Engineer: The target is a histidine phosphatase family protein from an Anaerolineales bacterium, possibly a single domain of it.

Its sequence is: MTQTVFLVRHGAPDKKGFTGRYDLPPGPPLSDEGREHAEATGQFLGAQGVTRLYHSPMARALQTSALIASELGLPSRQADEIIEQPRGELRDNLLQRVESFWEKRVLEQPDETVAAVSHGAPIEYFLQKLTGSDTDADGRKFLSGTPLGGVWRLERLEDASWHVTLAFDPSGIIQVA

The starting design, a 63-residue minibinder, is: MTEKKKKIAEKNYEENREDYVKYFEKNGDDDDDDDGDGSSDSRVQEALYEFKEMYQQILELLQ

Computed backbone of the complex, before any changes:
Amino acid sequence: MTQTVFLVRHGAPDKKGFTGRYDLPPGPPLSDEGREHAEATGQFLGAQGVTRLYHSPMARALQTSALIASELGLPSRQADEIIEQPRGELRDNLLQRVESFWEKRVLEQPDETVAAVSHGAPIEYFLQKLTGSDTDADGRKFLSGTPLGGVWRLERLEDASWHVTLAFDPSGIIQVA
Amino acid sequence: MTEKKKKIAEKNYEENREDYVKYFEKNGDDDDDDDGDGSSDSRVQEALYEFKEMYQQILELLQ
Repeated sequence: MTQTVFLVRHGAPDKKGFTGRYDLPPGPPLSDEGREHAEATGQFLGAQGVTRLYHSPMARALQTSALIASELGLPSRQADEIIEQPRGELRDNLLQRVESFWEKRVLEQPDETVAAVSHGAPIEYFLQKLTGSDTDADGRKFLSGTPLGGVWRLERLEDASWHVTLAFDPSGIIQVA
Repeated sequence: MTEKKKKIAEKNYEENREDYVKYFEKNGDDDDDDDGDGSSDSRVQEALYEFKEMYQQILELLQ
């Protein structure tokens, strides 16, 4: 049985005038550009058969998922495990909580097509560990960054490994040459 | 279609409010070692206000 999962980075935040800590809730909200990212990403996901939608509690991720949810006709559920890495959190602790999300919401729910809105560090470190590779299937390095509003597509193969590609980038038109 | 999108946004607001406030109380800003009596209630009210504002911005876009 195959399974598809989408890991989504929040849209561009509005940092103008924001004086709080970026790494603690709520963080900055979406900018106008970030709302456009979220709408485009929601339209992309609308064709992908998503059945469950989750989001990090940070304002920028919550608002991204709310716009995606409206496009999908599918409510989003807060998942604390996929929040941004705060200052001082060890990588092992970050990975442990993201893996807990993965086990509970993905592996234990094999019939669901899950989309999760999170942040660069949780997504990218998890993808490295999940695949055992520094790069996705197209040779893109995970730690080179996820585009704002960008979507990683994860497909479980018959050997239980995961095939990972960057499936959507709302900020730029990345054309297949 | 707009009315359906607004209903989804309202459902998101209603279903996630308590989880958001609970997360903020457990992991909210800074001064954890000084739990003033009225300060905790103040932080809860701030979290509720911020949560409402985040969704209000979304509802305005869905007009």

Where does it sit?

Analyst: Its two helices cover the target helix running through Ala59 to Glu71, the following loop from Gly73 to Ile83, and nearby Pro25, Pro26, His55 and Pro57. All structures and binding effects here are computed, not measured. Each trial mutates the incumbent, the best design so far, and mutations carry forward only when the variant takes its place.

Engineer: The first trial is Tyr23His. The binder's tyrosine lies against target Pro25, Pro57, Asp80 and Ile83. What happens?

Analyst: The mutation is predicted to impair binding severely, and the binder can no longer be placed reliably. Histidine is probably too small and polar for this largely nonpolar patch.

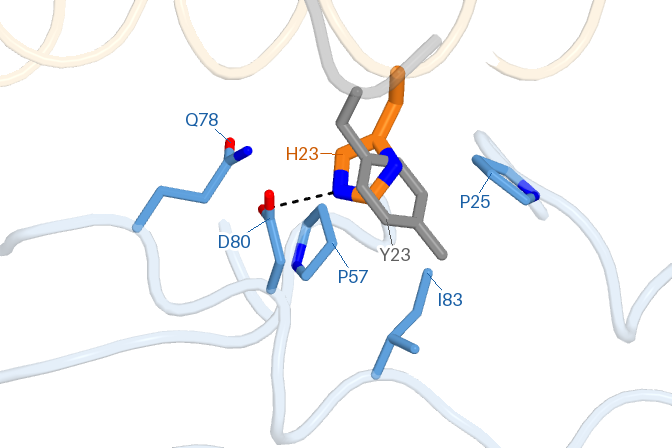
Tyr23His near target Pro25, Pro57, Asp80 and Ile83, with the old side chain gray, the new one orange and target residues blue. The close-ups each come from a single predicted structure, whose polar contacts are dashed; the text counts only contacts that most of the models share.

Engineer: What about Lys5Glu + Ile8Val? Lys5 touches target Ser70 and forms a salt bridge with Glu71, while Ile8 meets target Ala69, Ser70, Gly73 and Pro75.

Analyst: The calculation strongly disfavors the pair and finds no dependable arrangement. Glutamate may repel target Glu71, and valine offers less surface for packing, but their effects can't be separated.

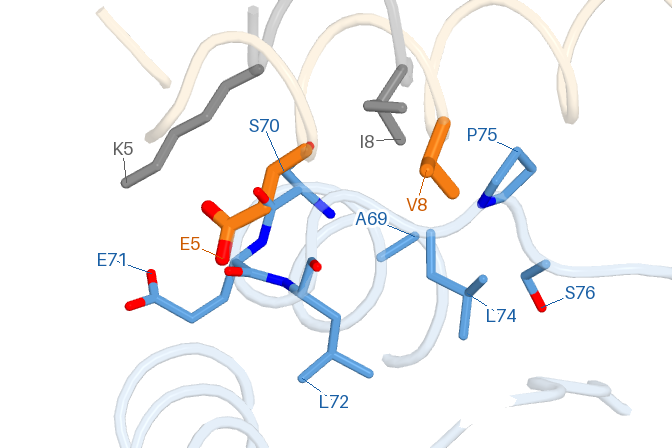
Lys5Glu + Ile8Val overlaid on the incumbent's pose, near target Ser70, Glu71 and Pro75.

Engineer: And Lys5Leu alone, replacing that same partner of target Glu71?

Analyst: It is predicted to bind far worse, with its position left uncertain. Even a neutral replacement costs a great deal, which suggests that the positive charge itself matters.

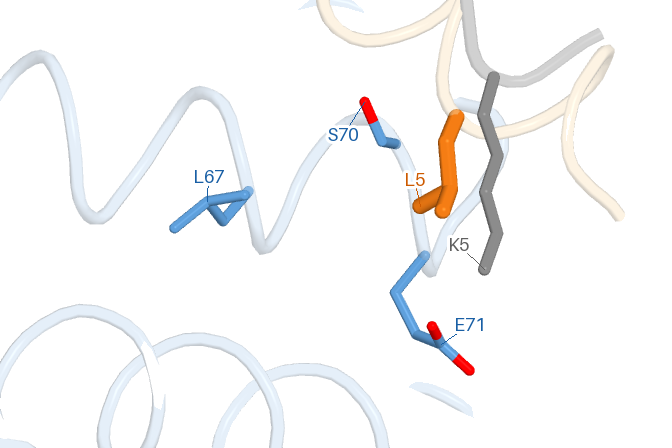
Lys5Leu overlaid on the incumbent's pose, near target Leu67, Ser70 and Glu71.

Engineer: Next is Ala9Ser + Met54Glu. Ala9 only grazes target Ser70, and Met54 rests against target Ala59, Leu62 and Gln63.

Analyst: Together they are predicted to destabilize the complex greatly, and no clear binding geometry emerges. Pressing a charge against nonpolar side chains is a plausible cause, though the serine could contribute.

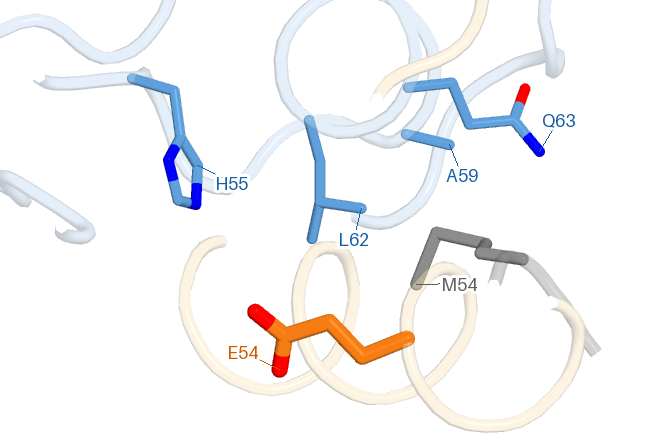
Met54Glu overlaid on the incumbent's pose, near target Ala59, Leu62 and Gln63.

Engineer: How does Asn16Glu + Gln57Leu fare? Asn16 hydrogen-bonds to the backbone of target Ser76 and Gln78, and Gln57 to target Gln63.

Analyst: It is predicted to diminish binding sharply, leaving no trustworthy placement. Both mutations remove an amide that can donate hydrogen bonds, so either could be responsible.

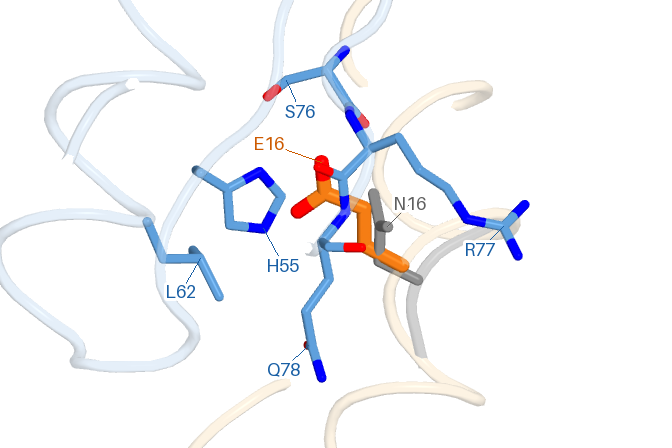
Asn16Glu overlaid on the incumbent's pose, near target Ser76, Arg77 and Gln78.

Engineer: Then comes Lys11Gln + Ile58Val. Lys11 touches target Pro75, and Ile58 lies against target Gln63, Ala66 and Leu67.

Analyst: This pair is predicted to boost binding greatly and becomes the incumbent. Gln11 still touches target Pro75, Val58 keeps target Gln63 and Ala66, and binder Asn16 gains contact with target Arg77. The smaller valine may let the helices settle more comfortably, but the contacts hardly explain so large a gain, and neither mutation can take sole credit.

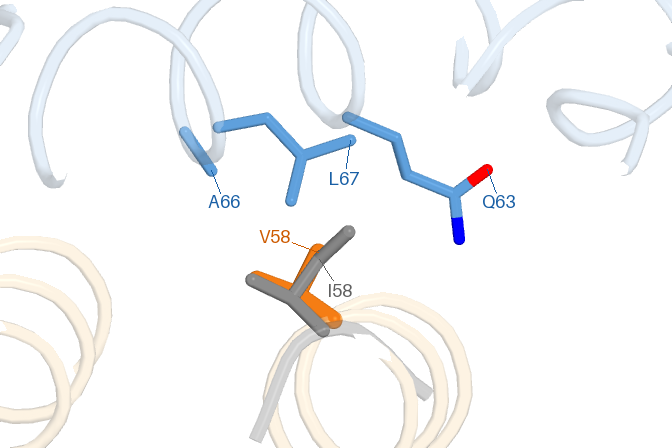
Ile58Val beside target Gln63, Ala66 and Leu67.

Engineer: On that background, what does Phe24Met do? The phenylalanine leans on target Pro25.

Analyst: Predicted binding is essentially unchanged, so Phe24 stays. Methionine reaches the same proline, suggesting that this contact doesn't need an aromatic ring.

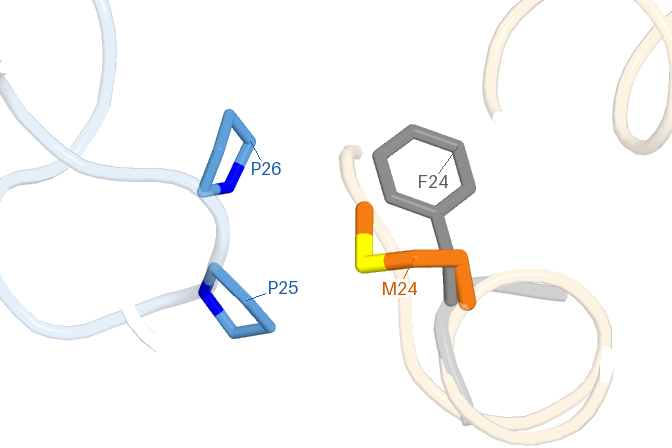
Phe24Met beside target Pro25 and Pro26.

Engineer: Asn12Thr changes a residue that touches target Pro75 and hydrogen-bonds to the backbone of Ser76. What follows?

Analyst: The variant is predicted to bind worse. Threonine keeps the hydrogen bond and lies against target Ser76 but loses Pro75, while binder Asn16 gains contact with target Gln78. A side chain branching so near its backbone may fit this loop less well.

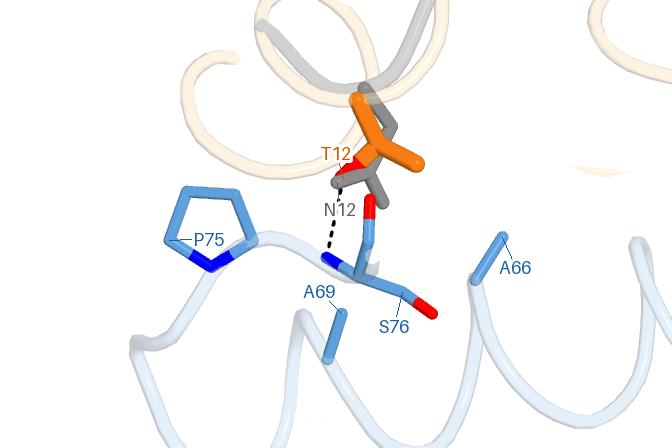
Asn12Thr beside target Pro75 and Ser76.

Engineer: And Ile8Ser + Asp19Ser? Ile8 covers target Ala69, Ser70, Gly73 and Pro75, and the backbone of Asp19 hydrogen-bonds to target Gln78.

Analyst: The combination is heavily disfavored by the calculation, which can't settle on a pose. Losing isoleucine's nonpolar bulk probably hurts, although the aspartate's charge disappears too.

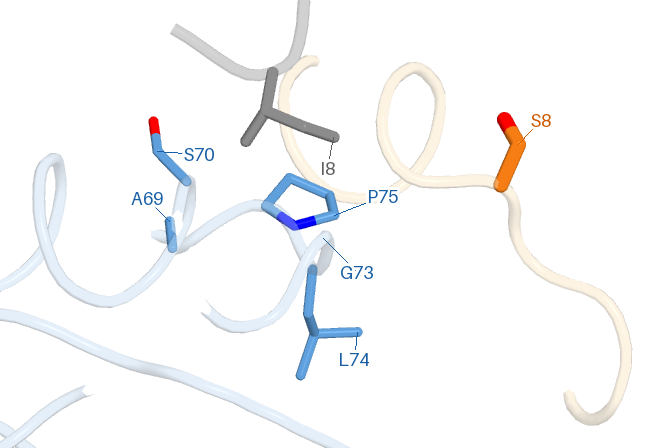
Ile8Ser overlaid on the incumbent's pose, near target Ala69, Ser70, Gly73 and Pro75.

Engineer: Ile8Val + Met54Leu changes that same isoleucine, along with the methionine lying against target Ala59 and Leu62.

Analyst: It is predicted to impair binding. Leu54 keeps the methionine's partners, but Val8 no longer reaches target Pro75. Binder Tyr20 gains target Leu62, and binder Asn16 loses target Arg77. Valine's shorter reach may be the cause, though leucine's different shape could also count.

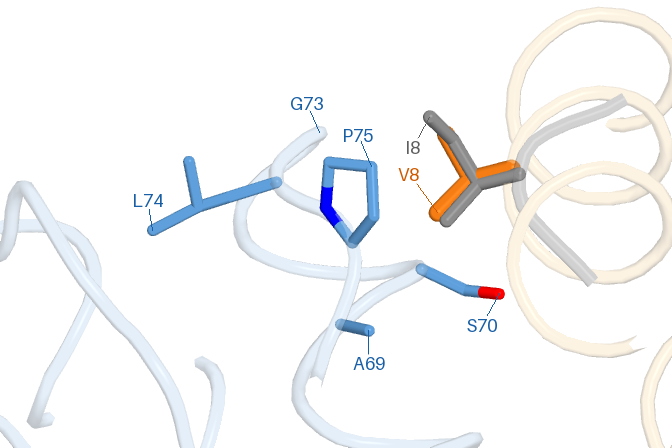
Ile8Val beside target Ala69, Ser70, Gly73 and Pro75.

Engineer: What about Tyr20Phe? In the incumbent, that tyrosine touches target Pro57.

Analyst: The calculation rates the two about equally, and Tyr20 is retained. Phe20 hydrogen-bonds through its backbone to target Gln78, while binder Phe51 loses contact with target Leu62. The hydroxyl appears dispensable.

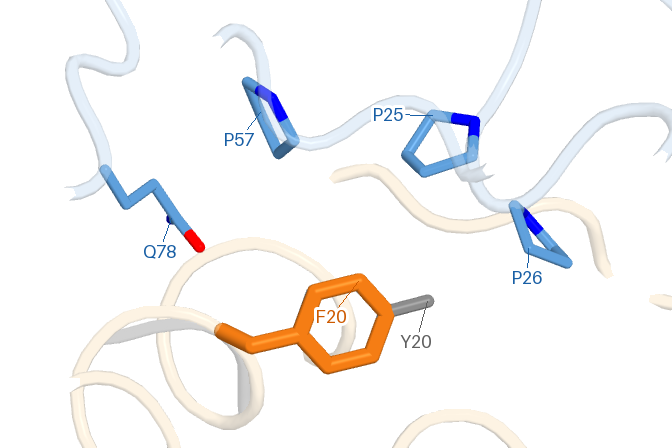
Tyr20Phe beside target Pro57 and Gln78.

Engineer: Next is Asp19Glu + Leu62Met. Asp19 has its backbone bond to target Gln78, and the binder's own Leu62 sits against target Leu67 and Ser70.

Analyst: These are predicted to destabilize the complex considerably. Glu19 keeps the bond and adds packing against target Gln78, but comes close to the negative target Asp80. Met62 retains only target Leu67, and binder Lys5 loses its backbone bond to target Ser70. Charge repulsion and poorer packing may both contribute.

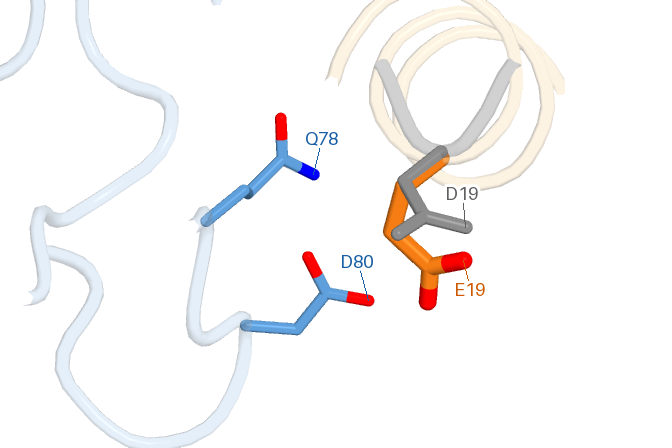
Asp19Glu beside target Gln78 and Asp80.

Engineer: How about Ile8Ala + Phe24Lys? Ile8 spans the patch between target Ala69 and Pro75, and Phe24 meets target Pro25.

Analyst: That design is predicted to bind much worse. Ala8 makes no consistent contact, while Lys24 touches target Pro25 and hydrogen-bonds to its backbone. Binder Glu15 gains a salt bridge to target Arg77, but binder Lys5, Gln11 and Asn16 all give up interactions. Removing isoleucine's bulk plausibly loosens the first helix, though the lysine's share is unknown.

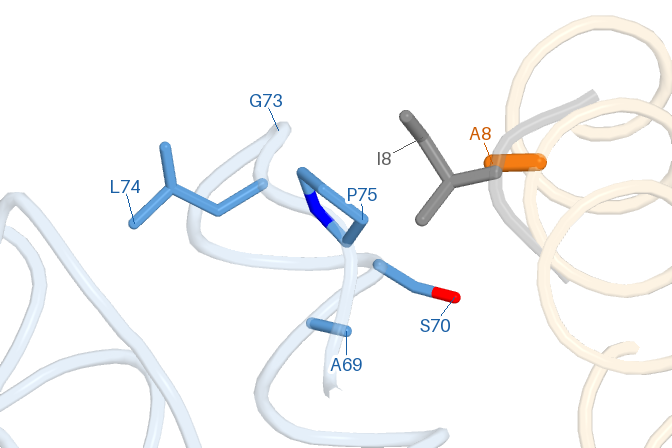
Ile8Ala beside target Ala69, Ser70, Gly73 and Pro75.

Engineer: And Asp19Ala alone, at the residue whose backbone bonds to target Gln78?

Analyst: It is predicted to diminish binding. Alanine keeps that bond and touches target Gln78, while binder Asn16 loses target Arg77. Asp19 pairs with that arginine in the starting design, so its charge may help even without a steady salt bridge.

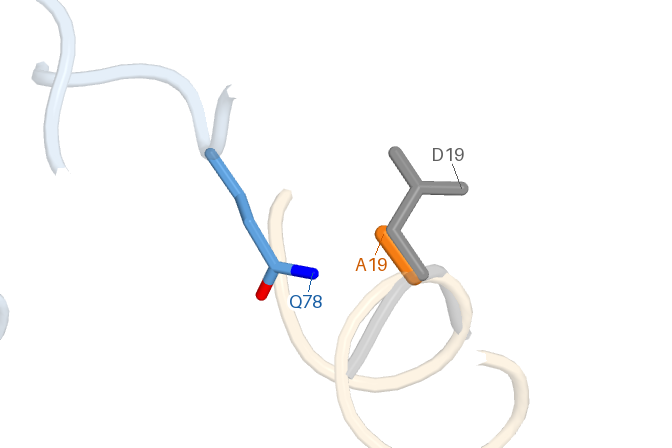
Asp19Ala beside target Gln78.

Engineer: Leu62Arg replaces the binder leucine that rests on target Leu67 and Ser70. What is the result?

Analyst: The calculation strongly disfavors it, and the binder has no well-defined position. A long, charged side chain is probably a poor partner for the target's leucine.

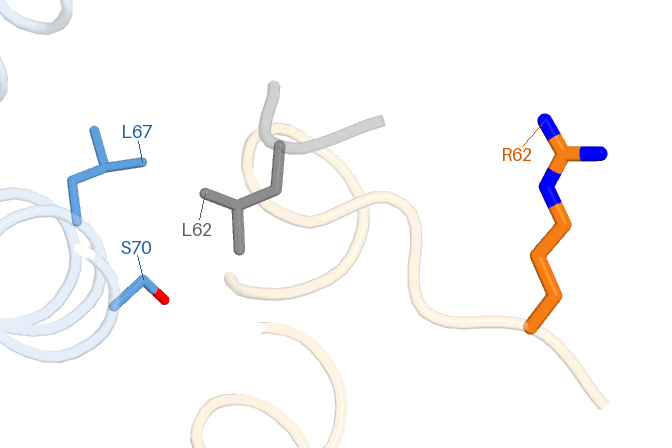
Binder Leu62Arg overlaid on the incumbent's pose, near target Leu67 and Ser70.

Engineer: What of Asn12Phe + Val58His? Asn12 meets target Pro75 and the Ser76 backbone, and Val58 touches target Gln63 and Ala66.

Analyst: The pair is predicted to impair binding. Phe12 reaches target His55, Leu62, Ser65, Ala66 and Ser76, and His58 touches target Ala66 and Leu67 and hydrogen-bonds to Ser70. Binder Tyr13 and Tyr20 also gain packing. However, the hydrogen bonds from binder positions 5 and 12 vanish, and binder Ile8 and Gln11 leave target Pro75. The added packing may not repay the lost hold on the loop.

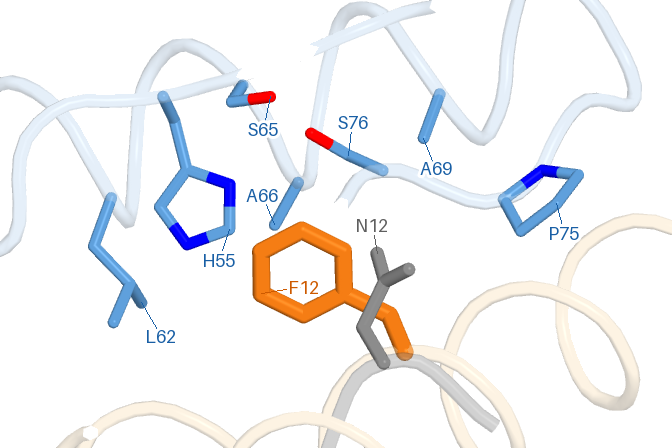
Asn12Phe beside target His55, Leu62, Ser65, Ala66 and Ser76.

Engineer: And Asn16Gln? The asparagine hydrogen-bonds to the backbone of target Ser76 and Gln78 and touches Arg77.

Analyst: It is predicted to improve binding and becomes the incumbent. Gln16 hydrogen-bonds to target His55 and lies against Ser76. Binder Asn12 now bonds to the backbone of target Leu74, and binder Glu15 forms a salt bridge with target Arg77. In exchange, binder Lys5 loses its bond to target Ser70, and binder Ile8 loses target Ala69 and Pro75. The extra methylene probably lets the amide reach the histidine and reseats the helix along the loop.

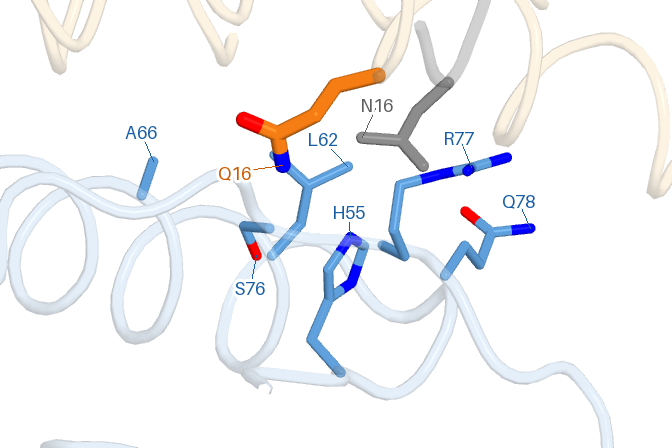
Asn16Gln beside target His55, Ser76, Arg77 and Gln78.

Engineer: Which design is best overall?

Analyst: The one carrying Lys11Gln + Asn16Gln + Ile58Val, which is predicted to bind far better than the start.

Its sequence is: MTEKKKKIAEQNYEEQREDYVKYFEKNGDDDDDDDGDGSSDSRVQEALYEFKEMYQQVLELLQ

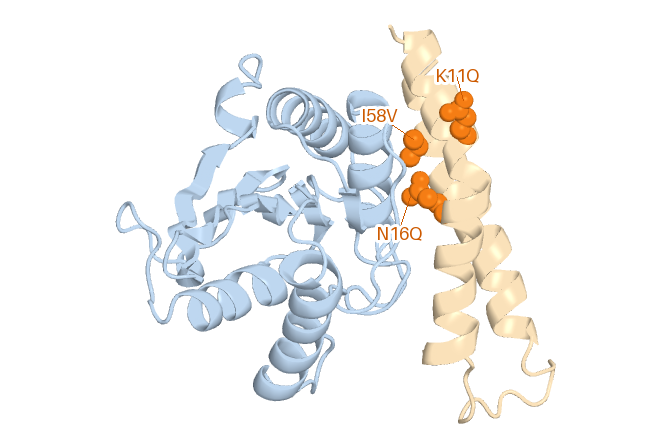
The final complex, with the target pale blue, the binder pale orange and the side chains from Lys11Gln + Asn16Gln + Ile58Val as orange spheres.

Engineer: So what does this target want from a binder?

Analyst: On the binder's first helix, the predictions favor nonpolar anchors with well-matched polar groups around them. Tyr23 supplies a large ring for target Pro25, Pro57 and Ile83, and Lys5 a positive charge for target Glu71. Amides at positions 12 and 16 suit the target's loop backbone and His55, with glutamine preferred at 16, while Glu15 and Asp19 pair with target Arg77. Isoleucine appears preferable at 8, though smaller residues are only seen alongside other mutations. Position 20 tolerates phenylalanine, and 24 methionine.

On the second helix, they favor nonpolar Met54, Val58 and Leu62 along the target helix, with valine's benefit seen only together with Gln11. They argue against histidine at binder position 23, removing the charge at 5 or 19, and arginine at 62. Less directly, they warn against an acid at 16 or 54, a longer acid near target Asp80, and bulky rings at 12 and 58.